# Substitutions in a nanobody designed against a DUF2508 protein

The target is a bacterial DUF2508 domain-containing protein.

Target sequence: MKKRKTSVNYEEKYLLSELKSTRNALAAAYSNFDYALDPYLIDSSIYELNSVQKRYMFLLERAKESNVEIPAEML

Starting nanobody, numbered sequentially along the chain: QVQLVESGGGSVQAGGSLRLSCAASGKTSHLQVMGWFRQAPGKEREGVAALDTFTGKTYYADSVKGRFTVSLDNAKNTVYLQMNSLKPEDTALYYCAATSEVGRDLLAPSAYAYWGQGTQVTVSA

Structure prediction before any mutation:
Amino acid sequence: MKKRKTSVNYEEKYLLSELKSTRNALAAAYSNFDYALDPYLIDSSIYELNSVQKRYMFLLERAKESNVEIPAEML
Amino acid sequence: QVQLVESGGGSVQAGGSLRLSCAASGKTSHLQVMGWFRQAPGKEREGVAALDTFTGKTYYADSVKGRFTVSLDNAKNTVYLQMNSLKPEDTALYYCAATSEVGRDLLAPSAYAYWGQGTQVTVSA
Repeated sequence: MKKRKTSVNYEEKYLLSELKSTRNALAAAYSNFDYALDPYLIDSSIYELNSVQKRYMFLLERAKESNVEIPAEML
Repeated sequence: QVQLVESGGGSVQAGGSLRLSCAASGKTSHLQVMGWFRQAPGKEREGVAALDTFTGKTYYADSVKGRFTVSLDNAKNTVYLQMNSLKPEDTALYYCAATSEVGRDLLAPSAYAYWGQGTQVTVSA
């Protein structure tokens, strides 16, 4: 059965929006890690960085499965 | 689920150069950091260089700074170690390593989940 073009457009917009948000969160997590001086904060920043990276990879995989074109600046 | 294969090792005289390659295959999209390690007979395995594949940031052991350069070819999933001005003390079995997580010390072996079998580098006086 053919999918509606409208439903594909909404999924594409959702995935691209989430990718952009998550990439920004990843950049922020790297910044927090770079500036952290307290050992406990450093540990916290490492967990956050790894968590956001996994979410980013999930979204990339989901976008590829849905044939969504990903702008190069988001990679 | 990730395989790492090193190549480019060999014998060279002091002052020479070698370039090591590490080709990654399998589920490589999750790899975040790639590193080079070495182990000489009777010594512990030590970190040589590392590269964060997301930021492009590189890290080097003090003993190799200015002489070794790590780089990545994303299209080929291959990391390189360019070794210049080689010294006899650089003689070791060189390993490629990779991980899906950022750690506190990227030159520590404990930070890495995947390892190659190594390639021998021998530097003659």

All structures and effects here come from comparing computer predictions, and none has been measured.

## Variant 1: D52N

D52 sits in the binder's CDR2. Its contacts are unknown, because the starting design has no reliable placement on the target. The short version for D52N: likely better binding.

The binder now settles into place, with N52 hydrogen bonding to target Y30 and resting against it. A neutral side chain probably suits this aromatic neighbor better than a carboxylate, which is costly to shield from water. This variant becomes the parent sequence.

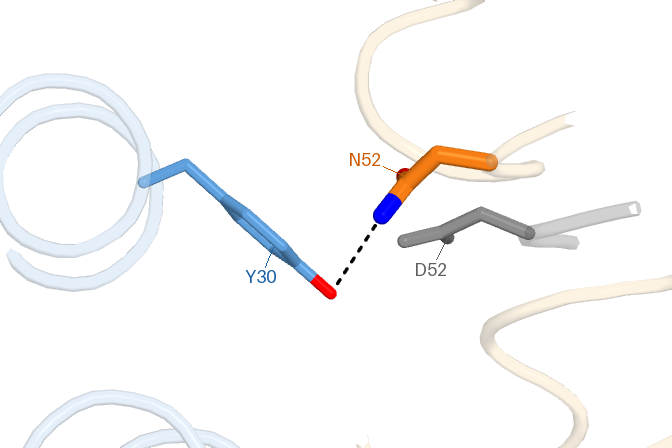
D52N beside target Y30, with the old side chain in gray, the new one in orange and the target in blue. Throughout, dashed lines are the polar contacts of just the one model drawn; the description keeps to bonds found in a majority of the models.

## Variant 2: H30F

Binder H30, in CDR1, lies against target M57. H30F may leave the binder about as potent at binding the target as the parent sequence.

The phenylalanine keeps the M57 contact and also touches target E61, but the added contact brings no evident gain. H30 stays.

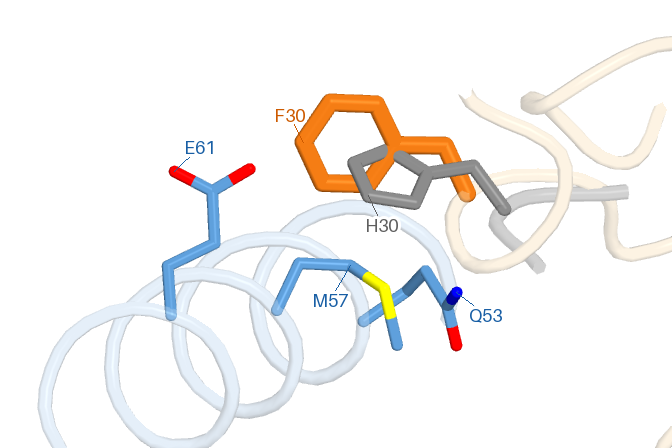
H30F with target Q53, M57 and E61.

## Variant 3: H30V, S100W, R104K

Besides H30, which touches target M57, this variant changes two CDR3 residues. S100 grazes target Q53, while R104 lies along target I42 and I46 and forms a salt bridge with D43. Here the three substitutions sharply lower predicted binding.

The model can no longer place the binder reliably. Tryptophan may crowd the space around position 100, or lysine may fall short of arginine's reach, but the effects cannot be separated. None is kept.

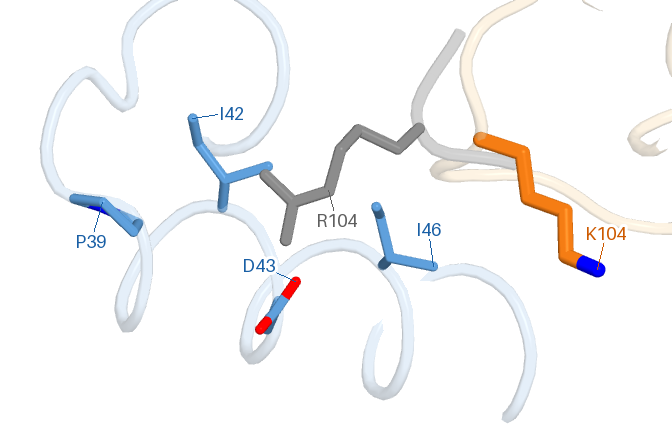
R104K, overlaid on the parent's pose, with target P39, I42, D43 and I46.

## Variant 4: H30R, Y59F

Binder H30 rests on target M57, and Y59 in CDR2 just brushes target D34. The complex bearing H30R and Y59F is likely about as tight as the parent's.

R30 forms a salt bridge with target E61, while F59 has no lasting contact. The changes may both be minor or may cancel, so a new salt bridge is no guarantee of progress. The parent sequence stands.

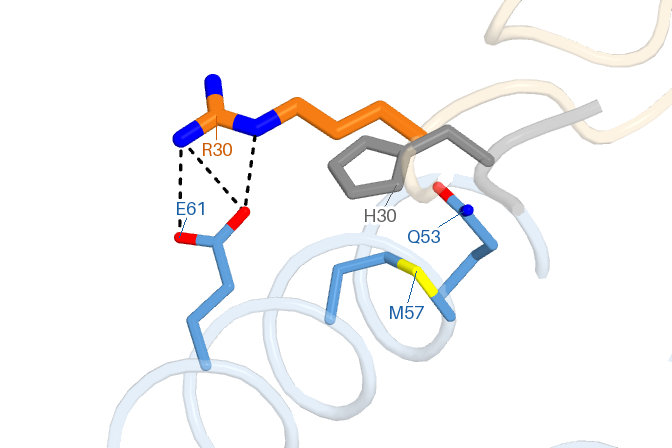
H30R with target Q53, M57 and E61.

## Variant 5: S100P, E101P, R104K

In the binder's CDR3, S100 skims target Q53, E101 forms a salt bridge with target K54, and R104 engages target I42, I46 and D43. The short version for this trio: likely much worse binding.

No dependable complex emerges. Consecutive prolines could distort the loop, and both of its charged contacts are altered at once, so there are several suspects. The variant is dropped.

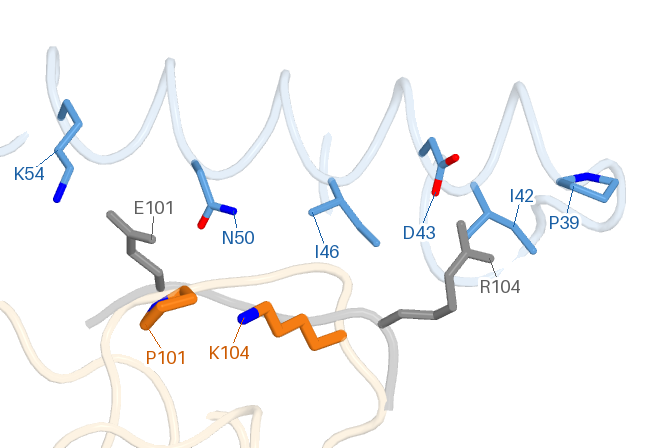
R104K and E101P, overlaid on the parent's pose, with target I42, D43, I46 and K54.

## Variant 6: N52Y, F54T, V102I

Binder N52 hydrogen bonds to target Y30, and F54 in CDR2 nestles against target R23, L26, A27 and Y30. V102 in CDR3 touches target Y30, F33 and L49, and its backbone hydrogen bonds to N50. These substitutions may make the binder less potent at binding the target.

The binder's position becomes uncertain. All three residues meet target Y30, so enlarging two and shrinking the third may spoil the fit around that ring. None carries forward.

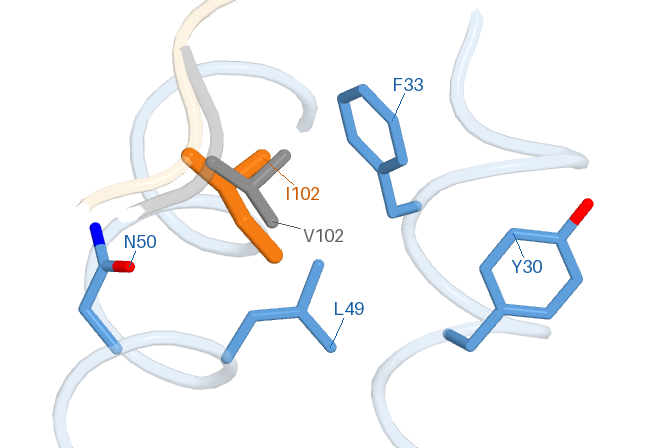
V102I with target Y30, F33, L49 and N50.

## Variant 7: E101L

Binder E101 pairs with the positively charged K54 of the target. Here E101L lowers predicted binding by a large margin.

This single change is enough to leave the binder without a trustworthy placement. Leucine cannot form the salt bridge and would put a hydrocarbon beside a charge, which suggests that the pairing helps anchor CDR3. E101 stays.

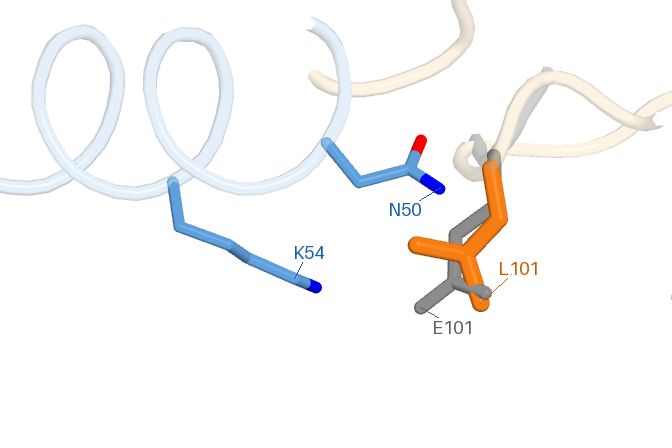
E101L with target N50 and K54.

## Variant 8: F54Y

The ring of binder F54 sits against target R23, L26, A27 and Y30. The complex bearing F54Y is likely looser than the parent's.

Adding just a hydroxyl leaves the model unsure where the binder goes. The site may be too snug for it, or may offer it no hydrogen bond partner. F54 is retained.

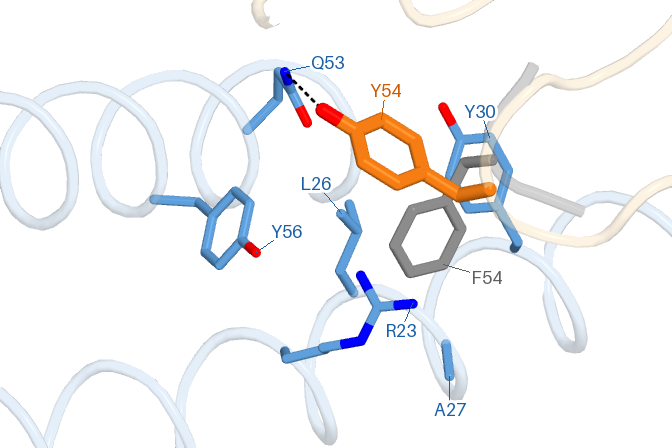
F54Y with target R23, L26, A27 and Y30.

## Variant 9: V102T, G103V

Binder V102 contacts target Y30, F33, L49 and N50, while G103 lightly touches target F33 and I46. The short version for V102T with G103V: likely worse binding.

The prediction yields no settled arrangement. Threonine brings a hydroxyl into a mostly hydrophobic spot, and a branched valine may be awkward where glycine was. Either could be responsible, and neither is kept.

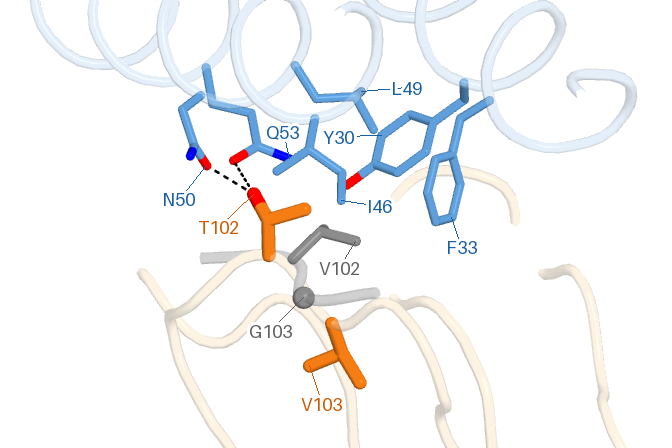
V102T and G103V with target Y30, F33, I46 and L49.

## Variant 10: F54W, K57S

In CDR2, binder F54 covers the target patch from R23 to Y30, and K57 forms a salt bridge with target D34. F54W with K57S may render the binder far less potent at binding the target.

The binder loses its defined position. Tryptophan may be too bulky where even tyrosine fares poorly, and serine gives up the charge that pairs with D34. The parent sequence is unchanged.

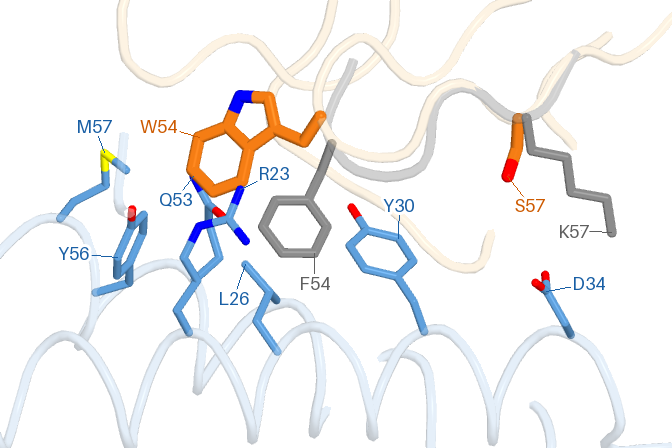
F54W and K57S, overlaid on the parent's pose, with target R23, L26, Y30 and D34.

## Variant 11: F54E, R104S

Binder F54 leans on target R23, L26, A27 and Y30, while R104 spans target I42, I46 and D43. Here the pair greatly lowers predicted binding.

There is no credible docking to inspect. Glutamate might in principle pair with target R23, but it sacrifices the ring's hydrophobic surface, and serine has neither arginine's length nor its charge. Both losses may contribute, and the variant is set aside.

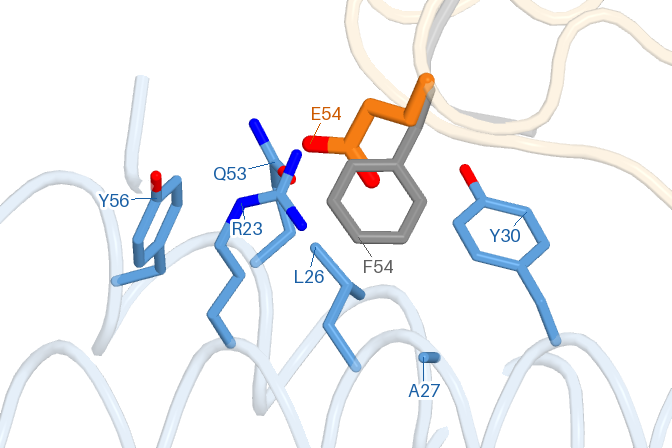
F54E, overlaid on the parent's pose, with target R23, L26, A27 and Y30.

## Variant 12: S29K, H30P, Y59W

Binder S29 grazes target M57, H30 sits more fully against it, and Y59 brushes target D34. The complex bearing all three substitutions is likely looser than the parent's.

Its geometry is unresolved. Position 30 has accepted phenylalanine and arginine, but proline constrains the backbone and might reshape CDR1. The other two substitutions could also matter, and none is adopted.

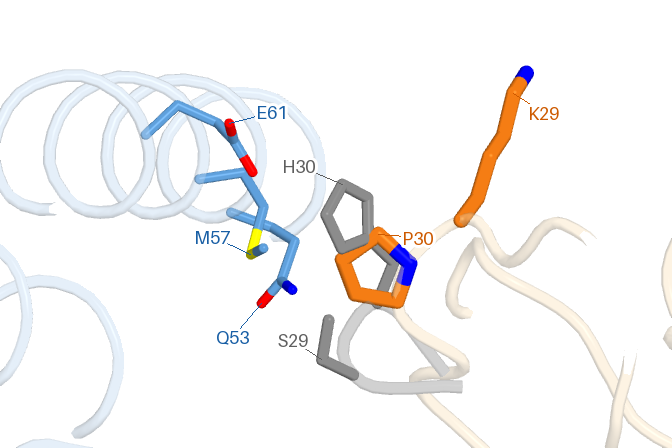
H30P and S29K with target Q53, M57 and E61.

## Variant 13: K57Q, S100T

Binder K57 pairs with target D34, and S100 makes glancing contact with target Q53. The short version for K57Q with S100T: likely worse binding.

The model finds no firm placement. Glutamine cannot sustain a salt bridge, which seems a likelier cause than threonine's extra methyl group, though this variant does not separate them. The parent sequence stays.

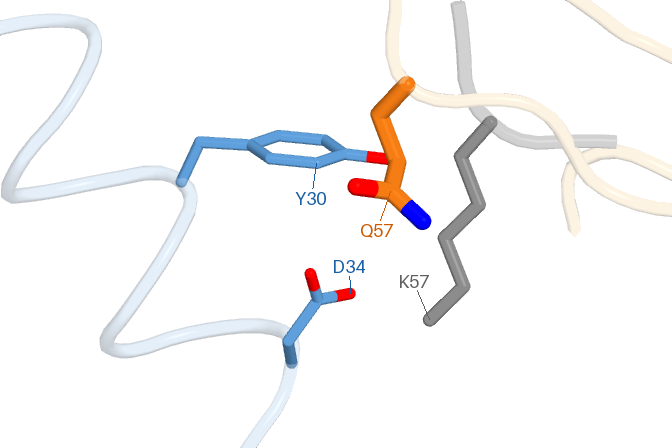
K57Q with target Y30 and D34.

## Variant 14: K57R, E101D

Binder K57 and E101 form salt bridges with target D34 and K54, respectively. K57R with E101D may render the binder much less potent at binding the target.

Both charges are preserved, yet the binder has no clear position. Aspartate is shorter than glutamate and arginine is bulkier than lysine, so at least one pairing may depend on geometry as well as charge. Neither is kept.

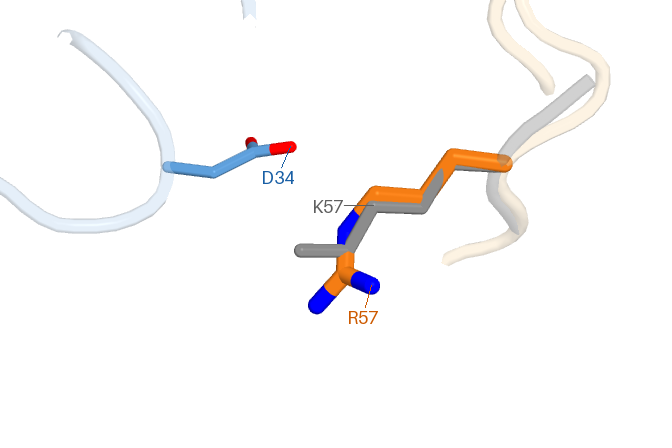
K57R, overlaid on the parent's pose, with target D34.

## Variant 15: S100T, G103S

Both binder residues sit at the fringe of contact, S100 by target Q53 and G103 by target F33 and I46. Here S100T with G103S raises predicted binding.

T100 rests against target M57, and S103 skims I46. Over in CDR1, binder H30 gains a hydrogen bond from its backbone to target Q53 and a contact with E61. The small additions may help both loops seat together, though neither can claim the credit alone. The result also points toward K57Q as the trouble in variant 13. This is the new parent sequence.

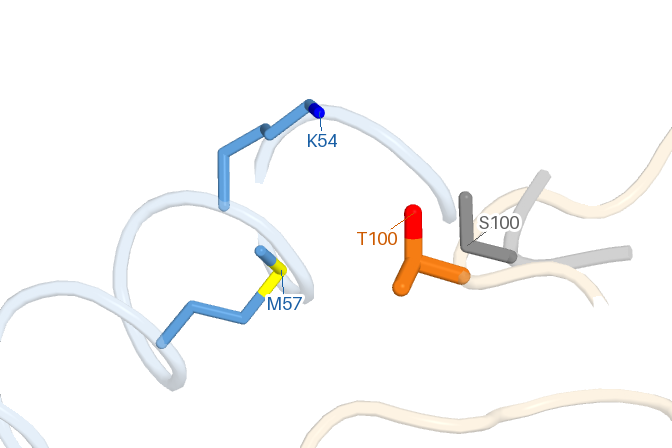
S100T with target K54 and M57.

## Variant 16: H30F, N52D, E101T

Binder H30 now touches target M57 and hydrogen bonds to Q53 and E61. N52 hydrogen bonds to target Y30, and E101 lies against target N50 while pairing with K54. The complex bearing these substitutions is likely far looser than the parent's.

The binder no longer docks convincingly. H30F was neutral in an earlier parent, so suspicion falls on restoring the charge at position 52 and removing the one at 101, in line with variants 1 and 7. All three are discarded.

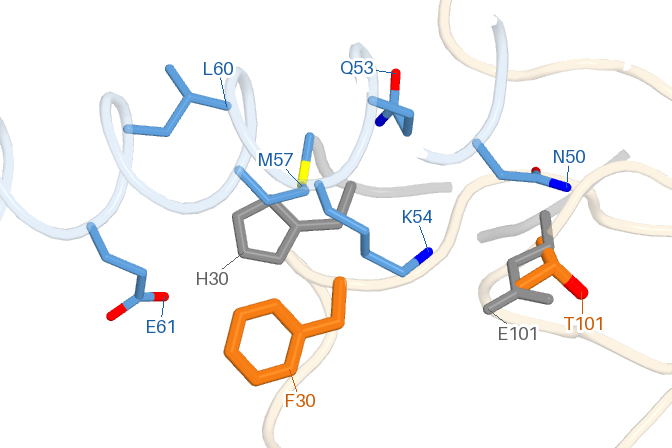
H30F and E101T with target N50, K54, M57 and E61.

## Variant 17: H30Y, N52L, T100S

Binder H30 contacts target Q53, M57 and E61, N52 hydrogen bonds to target Y30, and T100 leans on target M57. The short version for this combination: likely better binding.

The binder's new Y30 keeps the hydrogen bonds to Q53 and E61, still covers M57, and extends to target L60. L52 lies against the target's Y30 without a hydrogen bond, while S100 only grazes target N50 and Q53. Elsewhere, binder Q32 trades its packing against target Y30 for a hydrogen bond to N50, and E101 loses its N50 contact.

Tyrosine's wider reach may help, and position 52 apparently needs a neutral side chain that fits more than it needs a hydrogen bond. The three carry forward together, their individual contributions unknown.

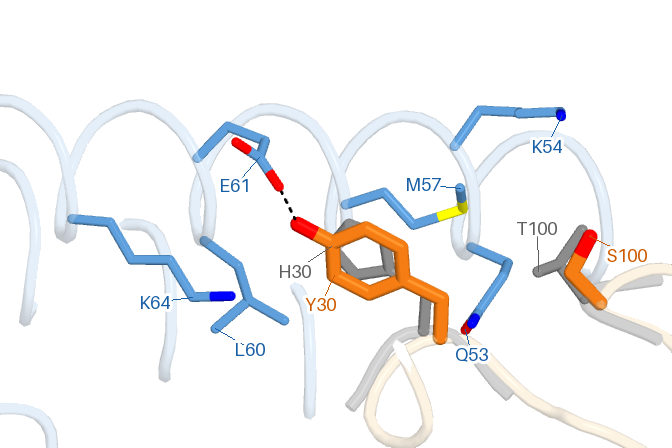
H30Y and T100S with target Q53, M57, L60 and E61.

## Variant 18: T28Y, S100T

Binder T28 in CDR1 has no consistent target contact, and S100 brushes target N50 and Q53. T28Y with S100T may render the binder more potent at binding the target.

Y28 also stays clear of the target, T100 adds a light touch on M57, and binder R104 gains a hydrogen bond to the backbone of target P39. These modest changes do not clearly explain the gain, though a subtle shift in the loops is possible. Both substitutions are kept.

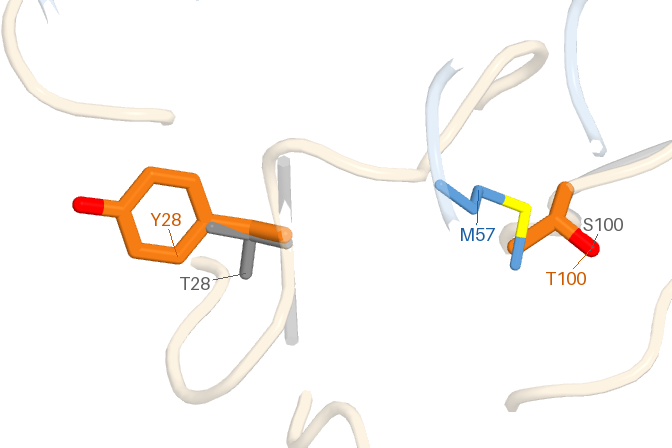
S100T and T28Y with target M57.

## What the predictions favor

Variant 18 is the best design overall, differing from the start by T28Y, H30Y, D52L, S100T and G103S. Its predicted binding is far better than the starting design's, although the modelled interface is only moderately certain.

Final sequence: QVQLVESGGGSVQAGGSLRLSCAASGKYSYLQVMGWFRQAPGKEREGVAALLTFTGKTYYADSVKGRFTVSLDNAKNTVYLQMNSLKPEDTALYYCAATTEVSRDLLAPSAYAYWGQGTQVTVSA

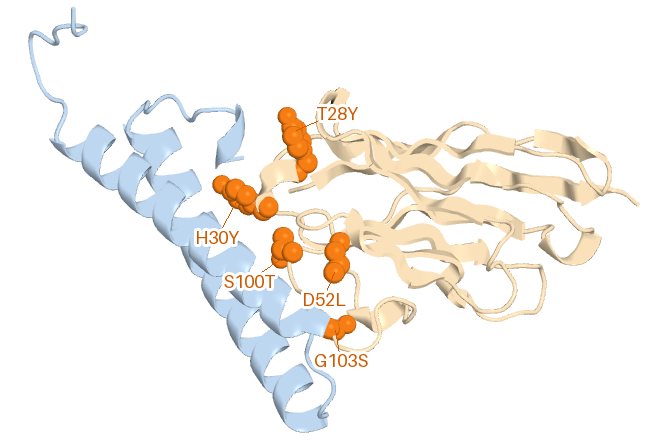
The final complex, with the target in pale blue, the binder in pale orange and side chains that differ from the start as orange spheres.

On this largely helical surface, the predictions favor hydrophobic contact around target Y30. That means phenylalanine at binder position 54, against target R23, L26, A27 and Y30, and a neutral, medium-sized residue such as leucine or asparagine at 52. Nearby, binder V102 touches target L49 and hydrogen bonds through its backbone to N50, while binder Q32 hydrogen bonds to target Y30 and N50.

They also favor matched charges: binder E101 with target K54, K57 with D34, and R104 with D43. The evidence is most direct for E101, since the other two change only in combinations. Binder K27 pairs with target E61 in the final model but is never varied.

Binder position 30 is more accommodating, and the best design uses tyrosine there to cover target M57 and L60 and hydrogen bond to E61. Small polar residues, threonine and serine, suit binder positions 100 and 103.

The clearest things to avoid are aspartate at binder position 52, tyrosine at 54 and leucine at 101. Other replacements for F54, K57, E101, V102 and R104, along with prolines in the contacting loops, appear only in combinations predicted to bind worse, so the models favor leaving those anchors intact and adjusting the residues around them.